Client: The target is a response regulator from an unclassified Devosia, possibly just one domain of it: MMIPENCGVLVVEDEPLVALMIEDMLRDMGGAQIHVAHDQDSARASLEQHAPRLAVMDFNLGQNDSMSLVDACRGRGIAVIIASGYSADDLPLEVRTLPLLPKPFSFEQMSDAIAAALFGSGSA

The starting binder is a nanobody, numbered sequentially along its chain: QVQLQESGGGLVQPGGSLRLSCIASGRISSIFLMGWFRQVPGKERTFVSGINVDSGYTYYVNSVKGRFTISRDRAKNTVYLQMNSLKPEDTAVYYCAAKDEDTWRRYWGQGTQVTVSS

Modelled complex:
């Protein structure tokens, strides 16, 4: 399985059917410790309560972007995947080097993003 | 291009049961995510339960967990919501929703009224 069994994953997504889809994808890839947050406050609480090694986060949660949440994850050494309906040009420069999932994204795109986030930019 | 038709709503006493159905038709080959929302007059629609009709994975909000069960019949392109132990606070218009896995376009049914009253 692509996601190690001891790799906790935080999903930050405010749309319920999208969050369900993402969780389903992650379970198919071997994710066993998946925590879903629908806003920044619950995402931050999850960071404190759990030790995720990977975060898949919608960059735009409500009226504010997720830059401070990204910074919190990176400060903890958590690998971050950015999901966004915006083009890469609309994202802050600081996040453009992270694996990006343009919405809508497929299972294959998620798989590629996870490989990049957990195992780096080595051969596919 | 995708049509959703709900049925099964009605009037029921507290503690009773209802089974809602949602039949999907049209260009449904990429419709894998389906679910139920509900709306009380004057408020926004709120999520109740969802299913990936291909994988069978389900999700429930806490307020209905253990009382409602979502399921599917893939041959009939139908999703069901079995609602048991109904409470007055479950009274709402229930909407079927679907999301296209390729474009993520959301489709809505026209809704079915559920009324739980003593």
């Amino acid at each position: 399985m692509m996601i190690p069994e001891n790799c906790g994953v935080l999903v930050v997504e405010d749309e319920p059917l999208v969050a369900l889809m993402i969780e389903d994808m992650l379970r198919d890839m071997g994710g066993a410790q998946i925590h879903v947050a629908h806003d920044q406050d619950s995402a931050r609480a999850s960071l404190e309560q759990h030790a995720p090694r990977l975060a898949v986060m919608d960059f735009n949660l409500g009226q504010n972007d997720s830059m401070s949440l990204v910074d919190a994850c990176r400060g903890r050494g958590i690998a971050v995947i950015i999901a966004s309906g915006y083009s890469a040009d609309d994202l802050p420069l600081e996040v453009r080097t992270l694996p990006l999932l343009p919405k809508p994204f497929s299972f294959e795109q998620m798989s590629d993003a996870i490989a990049a986030a957990l195992f780096g930019s080595g051969s596919a | 291009q995708v049509q959703l038709q709900e049925s099964g709503g009605g009037l029921v006493q507290p503690g009773g049961s209802l089974r809602l159905s949602c039949i999907a038709s049209g260009r449904i080959s990429s419709i894998f995510l389906m679910g139920w929302f509900r709306q009380v007059p004057g408020k926004e629609r709120t999520f109740v339960s969802g299913i990936n009709v291909d994988s069978g994975y389900t999700y429930y909000v806490n307020s209905v967990k253990g009382r409602f069960t979502i399921s599917r019949d893939r041959a009939k392109n139908t999703v069901y919501l079995q609602m048991n132990s109904l409470k007055p606070e479950d009274t709402a218009v229930y909407y079927c929703a679907a999301k296209d896995e390729d474009t993520w376009r959301r489709y809505w049914g026209q809704g079915t009224q559920v009324t739980v009253s003593s």

Consultant: Every structure and every effect on binding discussed here comes from a computational prediction, not a measurement.

Client: What does F32Y do in the binder's CDR1?

Consultant: The variant ranks far worse than the starting design. F32 has no steady contact with the target, yet with tyrosine there the complex has no reliable predicted arrangement. The contacts do not explain why an added hydroxyl matters so much.

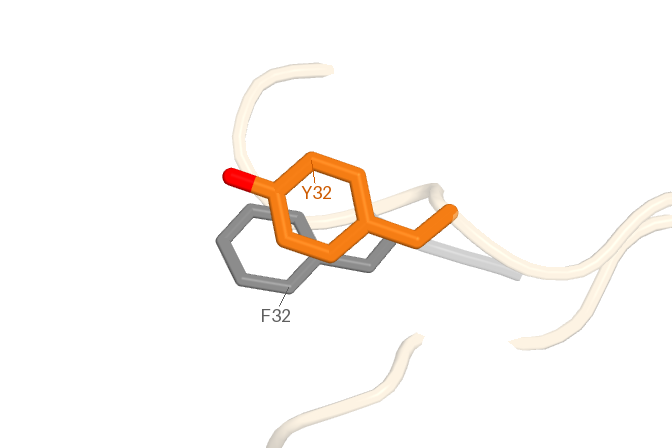
F32Y, with no target residue near enough to draw; close-ups show the old side chain in gray, the new one in orange and target residues in blue. In every panel, a dashed line is a polar contact in that particular model; the text counts only contacts that most of the models share.

Client: What about Y57S in CDR2?

Consultant: Predicted affinity is far lower. The binder's Y57 lies against the target's helical residues L20, E23, D24 and R27, and hydrogen bonds to E23 and R27. With serine, no dependable binding mode emerges, probably because such a short side chain cannot reach across that surface.

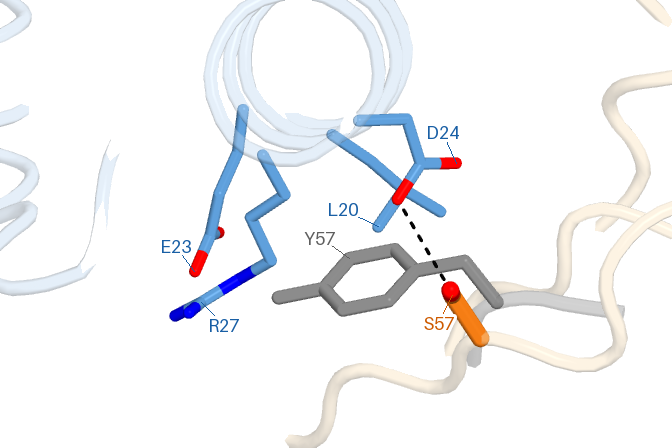
Y57S with target residues L20, E23, D24 and R27.

Client: And L33F+Y57F?

Consultant: The calculation strongly disfavors the pair, and the binder's placement becomes uncertain. L33, in CDR1, ordinarily rests on the target's M21, where a rigid ring may fit poorly. Phenylalanine at 57 lacks the hydroxyl for hydrogen bonding to the target's E23 and R27. Either replacement could be responsible.

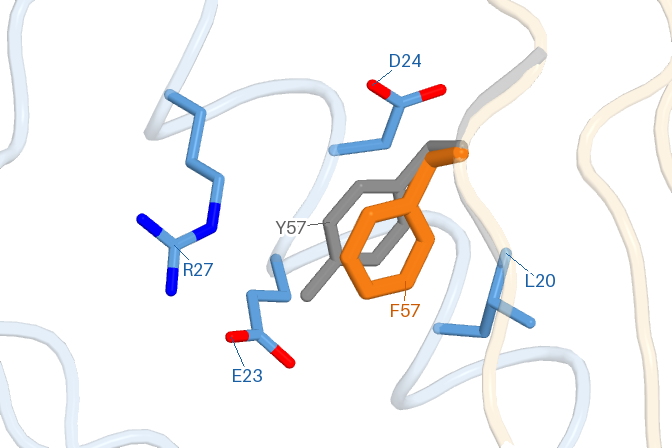
Y57F, laid onto the earlier design's pose, with target residues L20, E23, D24 and R27.

Client: How does G50S in CDR2 fare?

Consultant: It is expected to reduce affinity sharply. The binder's G50 only grazes the target's L17 and L20, and the serine variant has no convincing docked position. Glycine may leave room that those leucines need, or permit a backbone shape that serine resists.

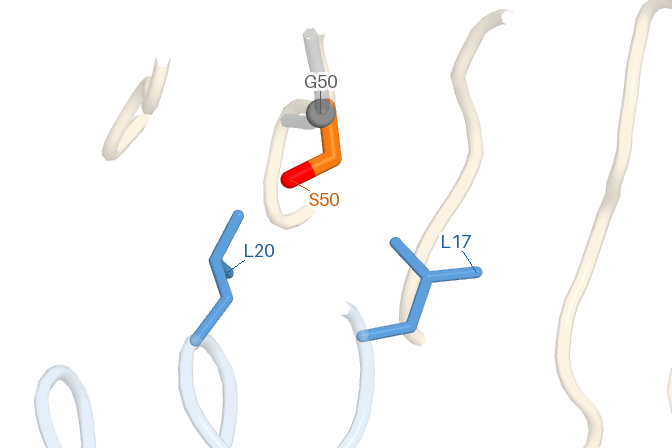
G50S, laid onto the earlier design's pose, with target residues L17 and L20.

Client: What happens with F32Y+Y57R?

Consultant: This variant ranks better and replaces the starting design as the incumbent. R57 gives up the tyrosine's hydrogen bonds but forms salt bridges with the target's D24 and D28, while still lying against R27. The binder's L33 and framework F47 gain contact with the target's L20, and framework F37 with L17. Meanwhile, binder S55 loses its hydrogen bond to D24, and K99 its contact with V18.

Y32 still has no steady contact, and F32Y alone ranks far worse, so the likely source of the gain is arginine's positive charge meeting the acidic end of the helix.

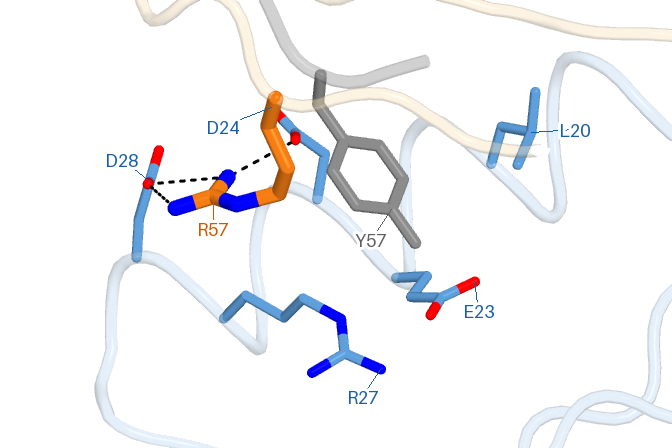
Y57R with target residues L20, E23, D24, R27 and D28.

Client: What does L33I do on that background?

Consultant: Predicted affinity is higher, and isoleucine is carried forward. Like leucine, it sits against the target's L20 and M21, but it also touches D24. Branching closer to the backbone seems to suit this face of the helix while keeping the same size and hydrophobic character.

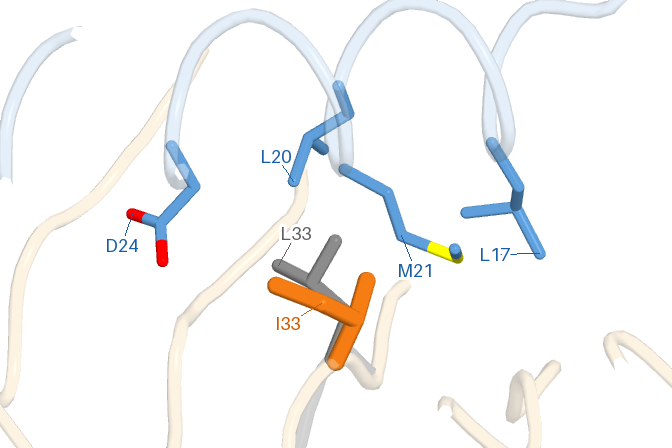
L33I with target residues L17, L20, M21 and D24.

Client: And I33L+R106K, in CDR1 and CDR3?

Consultant: Together they are expected to hurt, so the incumbent stays. Leucine at 33 again lacks the contact with the target's D24, whereas K106 keeps the arginine's salt bridge to E15 and its contact with L17. Elsewhere, binder K99 regains V18 and F47 leaves P16. Undoing L33I is the likelier cause, given that replacement's result alone, though lysine may contribute.

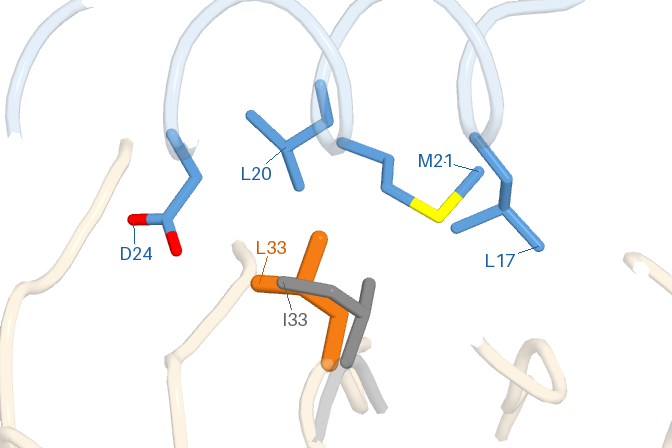
I33L with target residues L17, L20, M21 and D24.

Client: What about I28T+K99I?

Consultant: The calculation favors this variant, which becomes the incumbent. In CDR3, K99 forms a salt bridge with the target's E15 and lies against L17 and M21. I99 gives up the bridge but covers V18 as well as L17 and M21. Binder A97 also gains contact with L17, and Y59 with R27, while F47 loses P16.

A nonpolar side chain plausibly suits this hydrophobic patch, especially as the binder's R106 still pairs with E15. Position 28, in CDR1, makes no steady contact either way, but the two replacements are not tested separately.

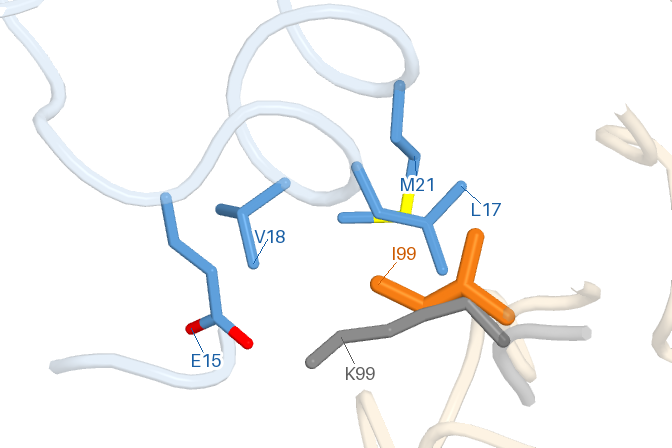
K99I with target residues E15, L17, V18 and M21.

Client: How does R57Y+W104F compare?

Consultant: It ranks worse than the incumbent. Y57 stays against the target's R27 but loses the salt bridges to D24 and D28 and a hydrogen bond to the D24 backbone. Binder Y59 switches from packing against R27 to hydrogen bonding with it. In CDR3, F104 touches the same target residues as tryptophan: V18 and M21 on the helix, and K103, P104 and F105 in a loop. The smaller ring may fill that space less well, but the lost charge could also matter.

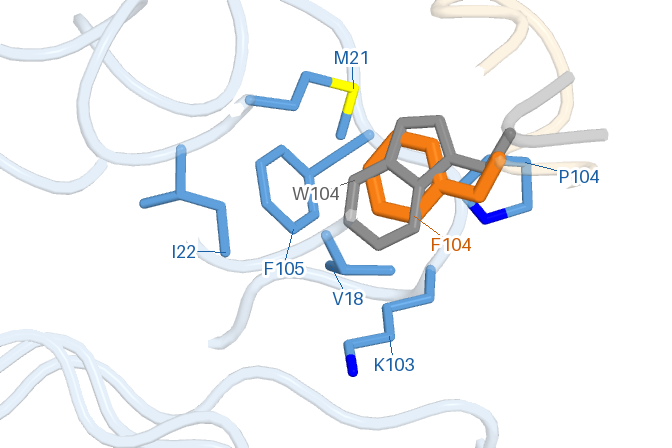
W104F with target residues V18, M21, I22, K103, P104 and F105.

Client: What does D100I do in CDR3?

Consultant: Predicted affinity is essentially unchanged, and the incumbent stays. Aspartate and isoleucine both just brush the target's M21. Binder Y32 moves onto M21 and D24, hydrogen bonding to the latter, while I33 loses both and A97 loses L17. These shifts may cancel, and the added hydrophobic group finds little to cover.

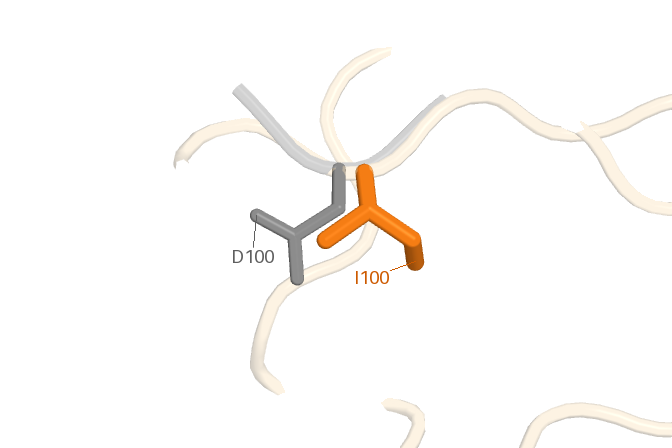
D100I, with no target residue near enough to draw.

Client: And R57Y+R106K?

Consultant: The variant ranks about level with the incumbent and is not kept. Y57 again loses the arginine's bonds to the target's D24 and D28, while binder Y59 gains a hydrogen bond to R27. K106 holds the E15 salt bridge and the L17 contact, but not V18.

Unless the replacements offset each other, both are tolerated here. The R57 salt bridges therefore look dispensable on this background, and suspicion for the R57Y+W104F result shifts toward W104F.

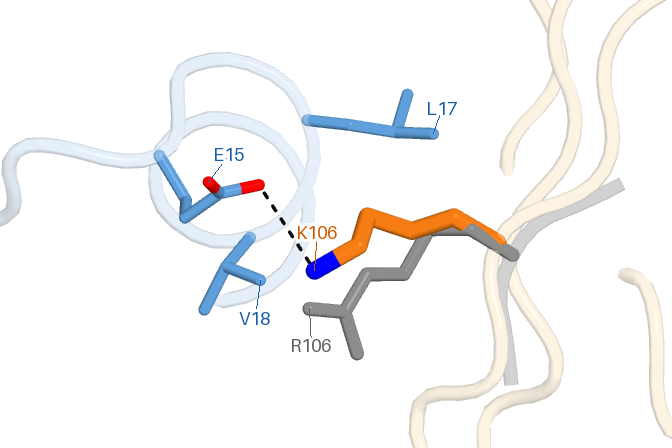
R106K with target residues E15, L17 and V18.

Client: What about I99N?

Consultant: That replacement is expected to reduce affinity. Of the target's L17, V18 and M21, asparagine keeps only L17. Binder A97 also loses L17, E101 loses M21 and Y59 loses R27, although F47 regains P16. A short polar amide appears to be a poor cover for this patch, which fits the idea that position 99 works through nonpolar packing.

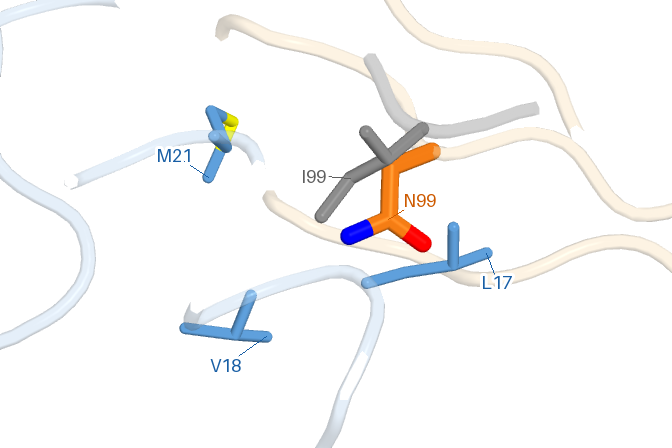
I99N with target residues L17, V18 and M21.

Client: How does G50N+D100S fare?

Consultant: It ranks far worse, with no trustworthy model of the complex. In the incumbent, G50 only skims the target's L20, and D100 its M21. Since G50S has a similar effect and position 100 accepts isoleucine, I suspect the new side chain at 50, though this pair cannot prove it.

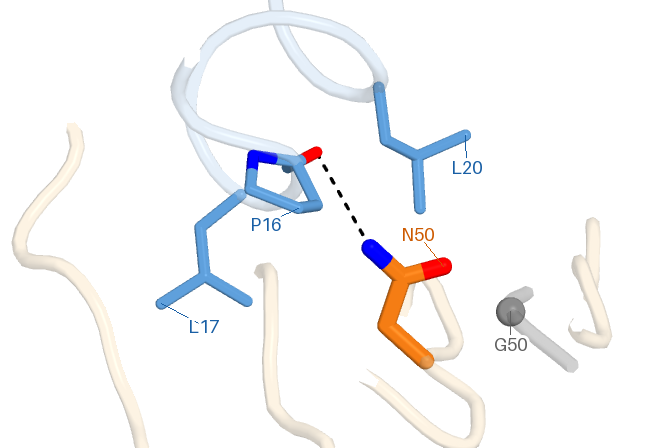
G50N with target residues P16, L17 and L20.

Client: What happens with R106G?

Consultant: Predicted affinity is lower. The binder's R106 pairs with E15, in a target loop, and lies along L17 and V18. Glycine retains only a faint touch on L17. Binder W104 picks up the target's I22, while E101 loses M21. The position seems to need a long, positively charged side chain, which lysine also supplies.

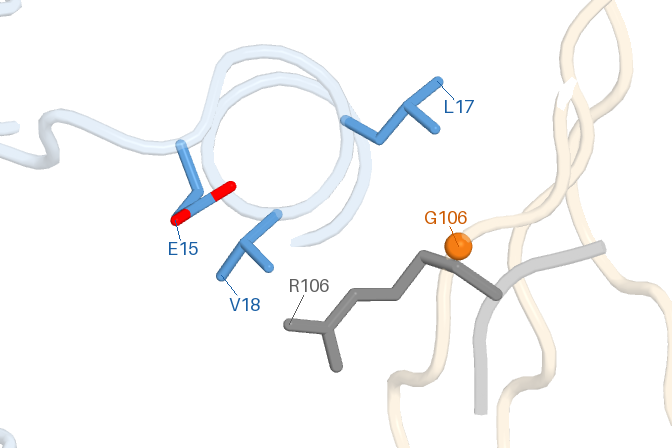
R106G with target residues E15, L17 and V18.

Client: And A97Y+D102L, both in CDR3?

Consultant: The pair is disfavored by the calculation. Y97 contacts the target's L17 just as alanine does, and position 102 stays at the fringe of the target's P104. Binder W108 gains L17, but I99 loses V18 and E101 loses M21. The bulky tyrosine may nudge CDR3 off the hydrophobic patch, although its effect cannot be separated from that of D102L.

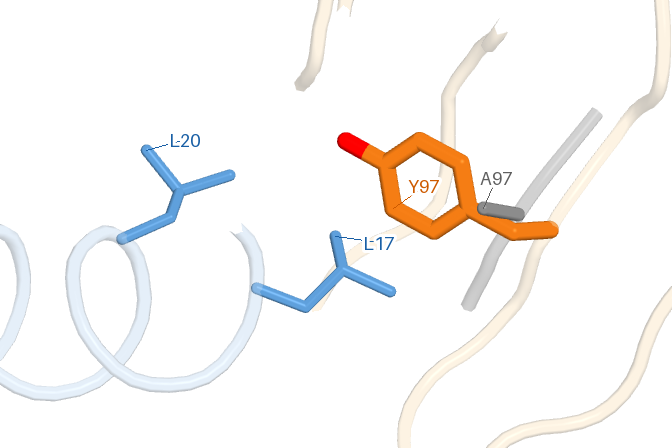
A97Y with target residues L17 and L20.

Client: What about R57F+W104F?

Consultant: This is expected to hurt badly. F57 keeps only the contact with the target's R27, while F104 retains the tryptophan's partners. Binder Y59 stops packing on D24 and R27, I33 exchanges D24 for L17, and F47 gains P16.

The variant differs from R57Y+W104F only by a hydroxyl, yet falls further. That suggests position 57 needs a polar tip near this charged surface, even though Y57 shows no direct hydrogen bond on this background.

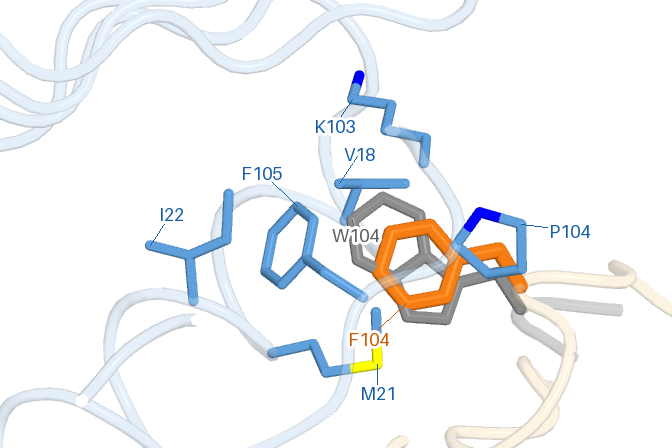
W104F with target residues V18, M21, I22, K103, P104 and F105.

Client: How does I33N+N52K compare?

Consultant: It ranks worse. N33 leaves the target's L20, M21 and D24 for L17, hydrogen bonding to its backbone. In CDR2, K52 turns the asparagine's hydrogen bond with D24 into a salt bridge. Binder Y32 gains contacts with M21 and D24, but R57 loses its bridge to D28, F47 trades L20 for P16, and Y59 loses E23. The new polar bonds apparently do not repay the lost contacts, though neither replacement is isolated.

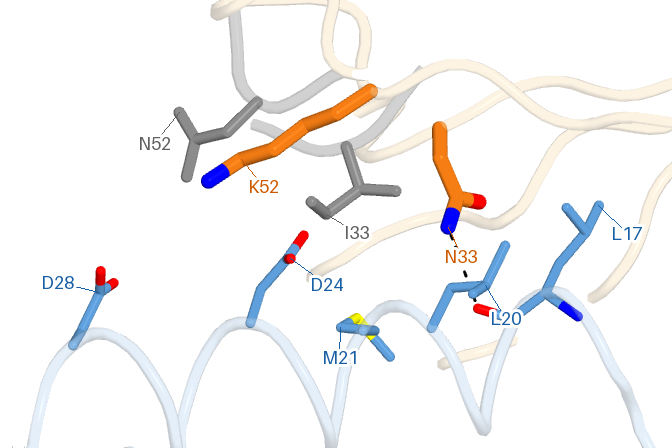
I33N and N52K with target residues L17, L20, M21, D24 and D28.

Client: What does I33Q do?

Consultant: Predicted affinity is far lower. Glutamine still lies against the target's L20 and M21 and even hydrogen bonds to D24. However, binder Y59 stops packing on D24 and R27, A97 loses L17, and R57 comes close to the like-charged R27, while F47 gains P16. A polar amide on this hydrophobic spot seems to unsettle the surrounding interface more than its hydrogen bond helps.

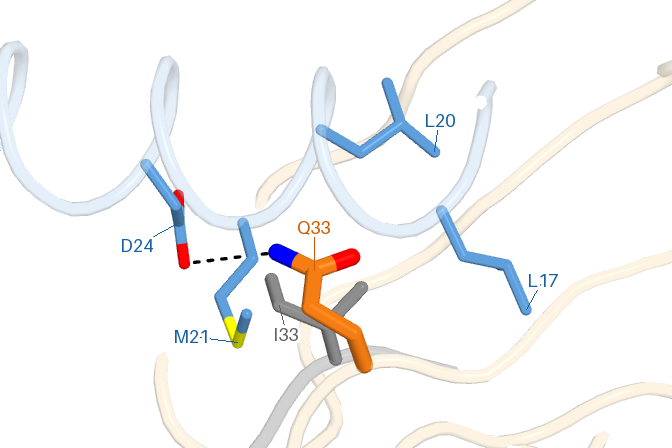
I33Q with target residues L17, L20, M21 and D24.

Client: Which design is best overall?

Consultant: It is the incumbent carrying I28T+F32Y+L33I+Y57R+K99I, which ranks far better than the start and has a confidently predicted interface: QVQLQESGGGLVQPGGSLRLSCIASGRTSSIYIMGWFRQVPGKERTFVSGINVDSGRTYYVNSVKGRFTISRDRAKNTVYLQMNSLKPEDTAVYYCAAIDEDTWRRYWGQGTQVTVSS

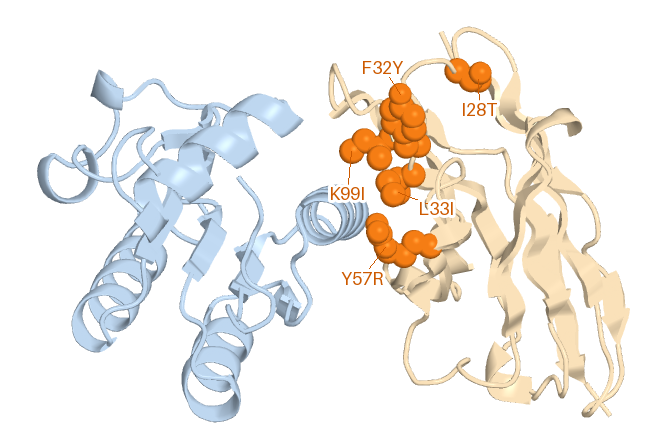
The final complex, with the target in pale blue, the binder in pale orange and side chains that differ from the start as orange spheres.

Client: So what does this target want from a binder?

Consultant: The predictions favor nonpolar cover for the target's L17, V18, L20 and M21. Isoleucine at binder positions 33 and 99 provides it, supported by A97 and framework F37 and F47. Tryptophan is the preferred residue at binder position 104, spanning the helix and the target's K103, P104 and F105.

Around that core, they favor polar and charged partners. Binder position 106 suits arginine, or apparently lysine, opposite the target's E15. Position 57 suits arginine opposite D24 and D28, with tyrosine a plausible alternative, while binder N52 and Y59 hydrogen bond to D24.

The calculations argue against polar amides at 33 or 99, serine or phenylalanine at 57, and glycine at 106. They favor keeping glycine at 50 and, less certainly, a small residue at 97. A new hydrogen bond or salt bridge is not expected to help if it comes at the cost of the hydrophobic packing.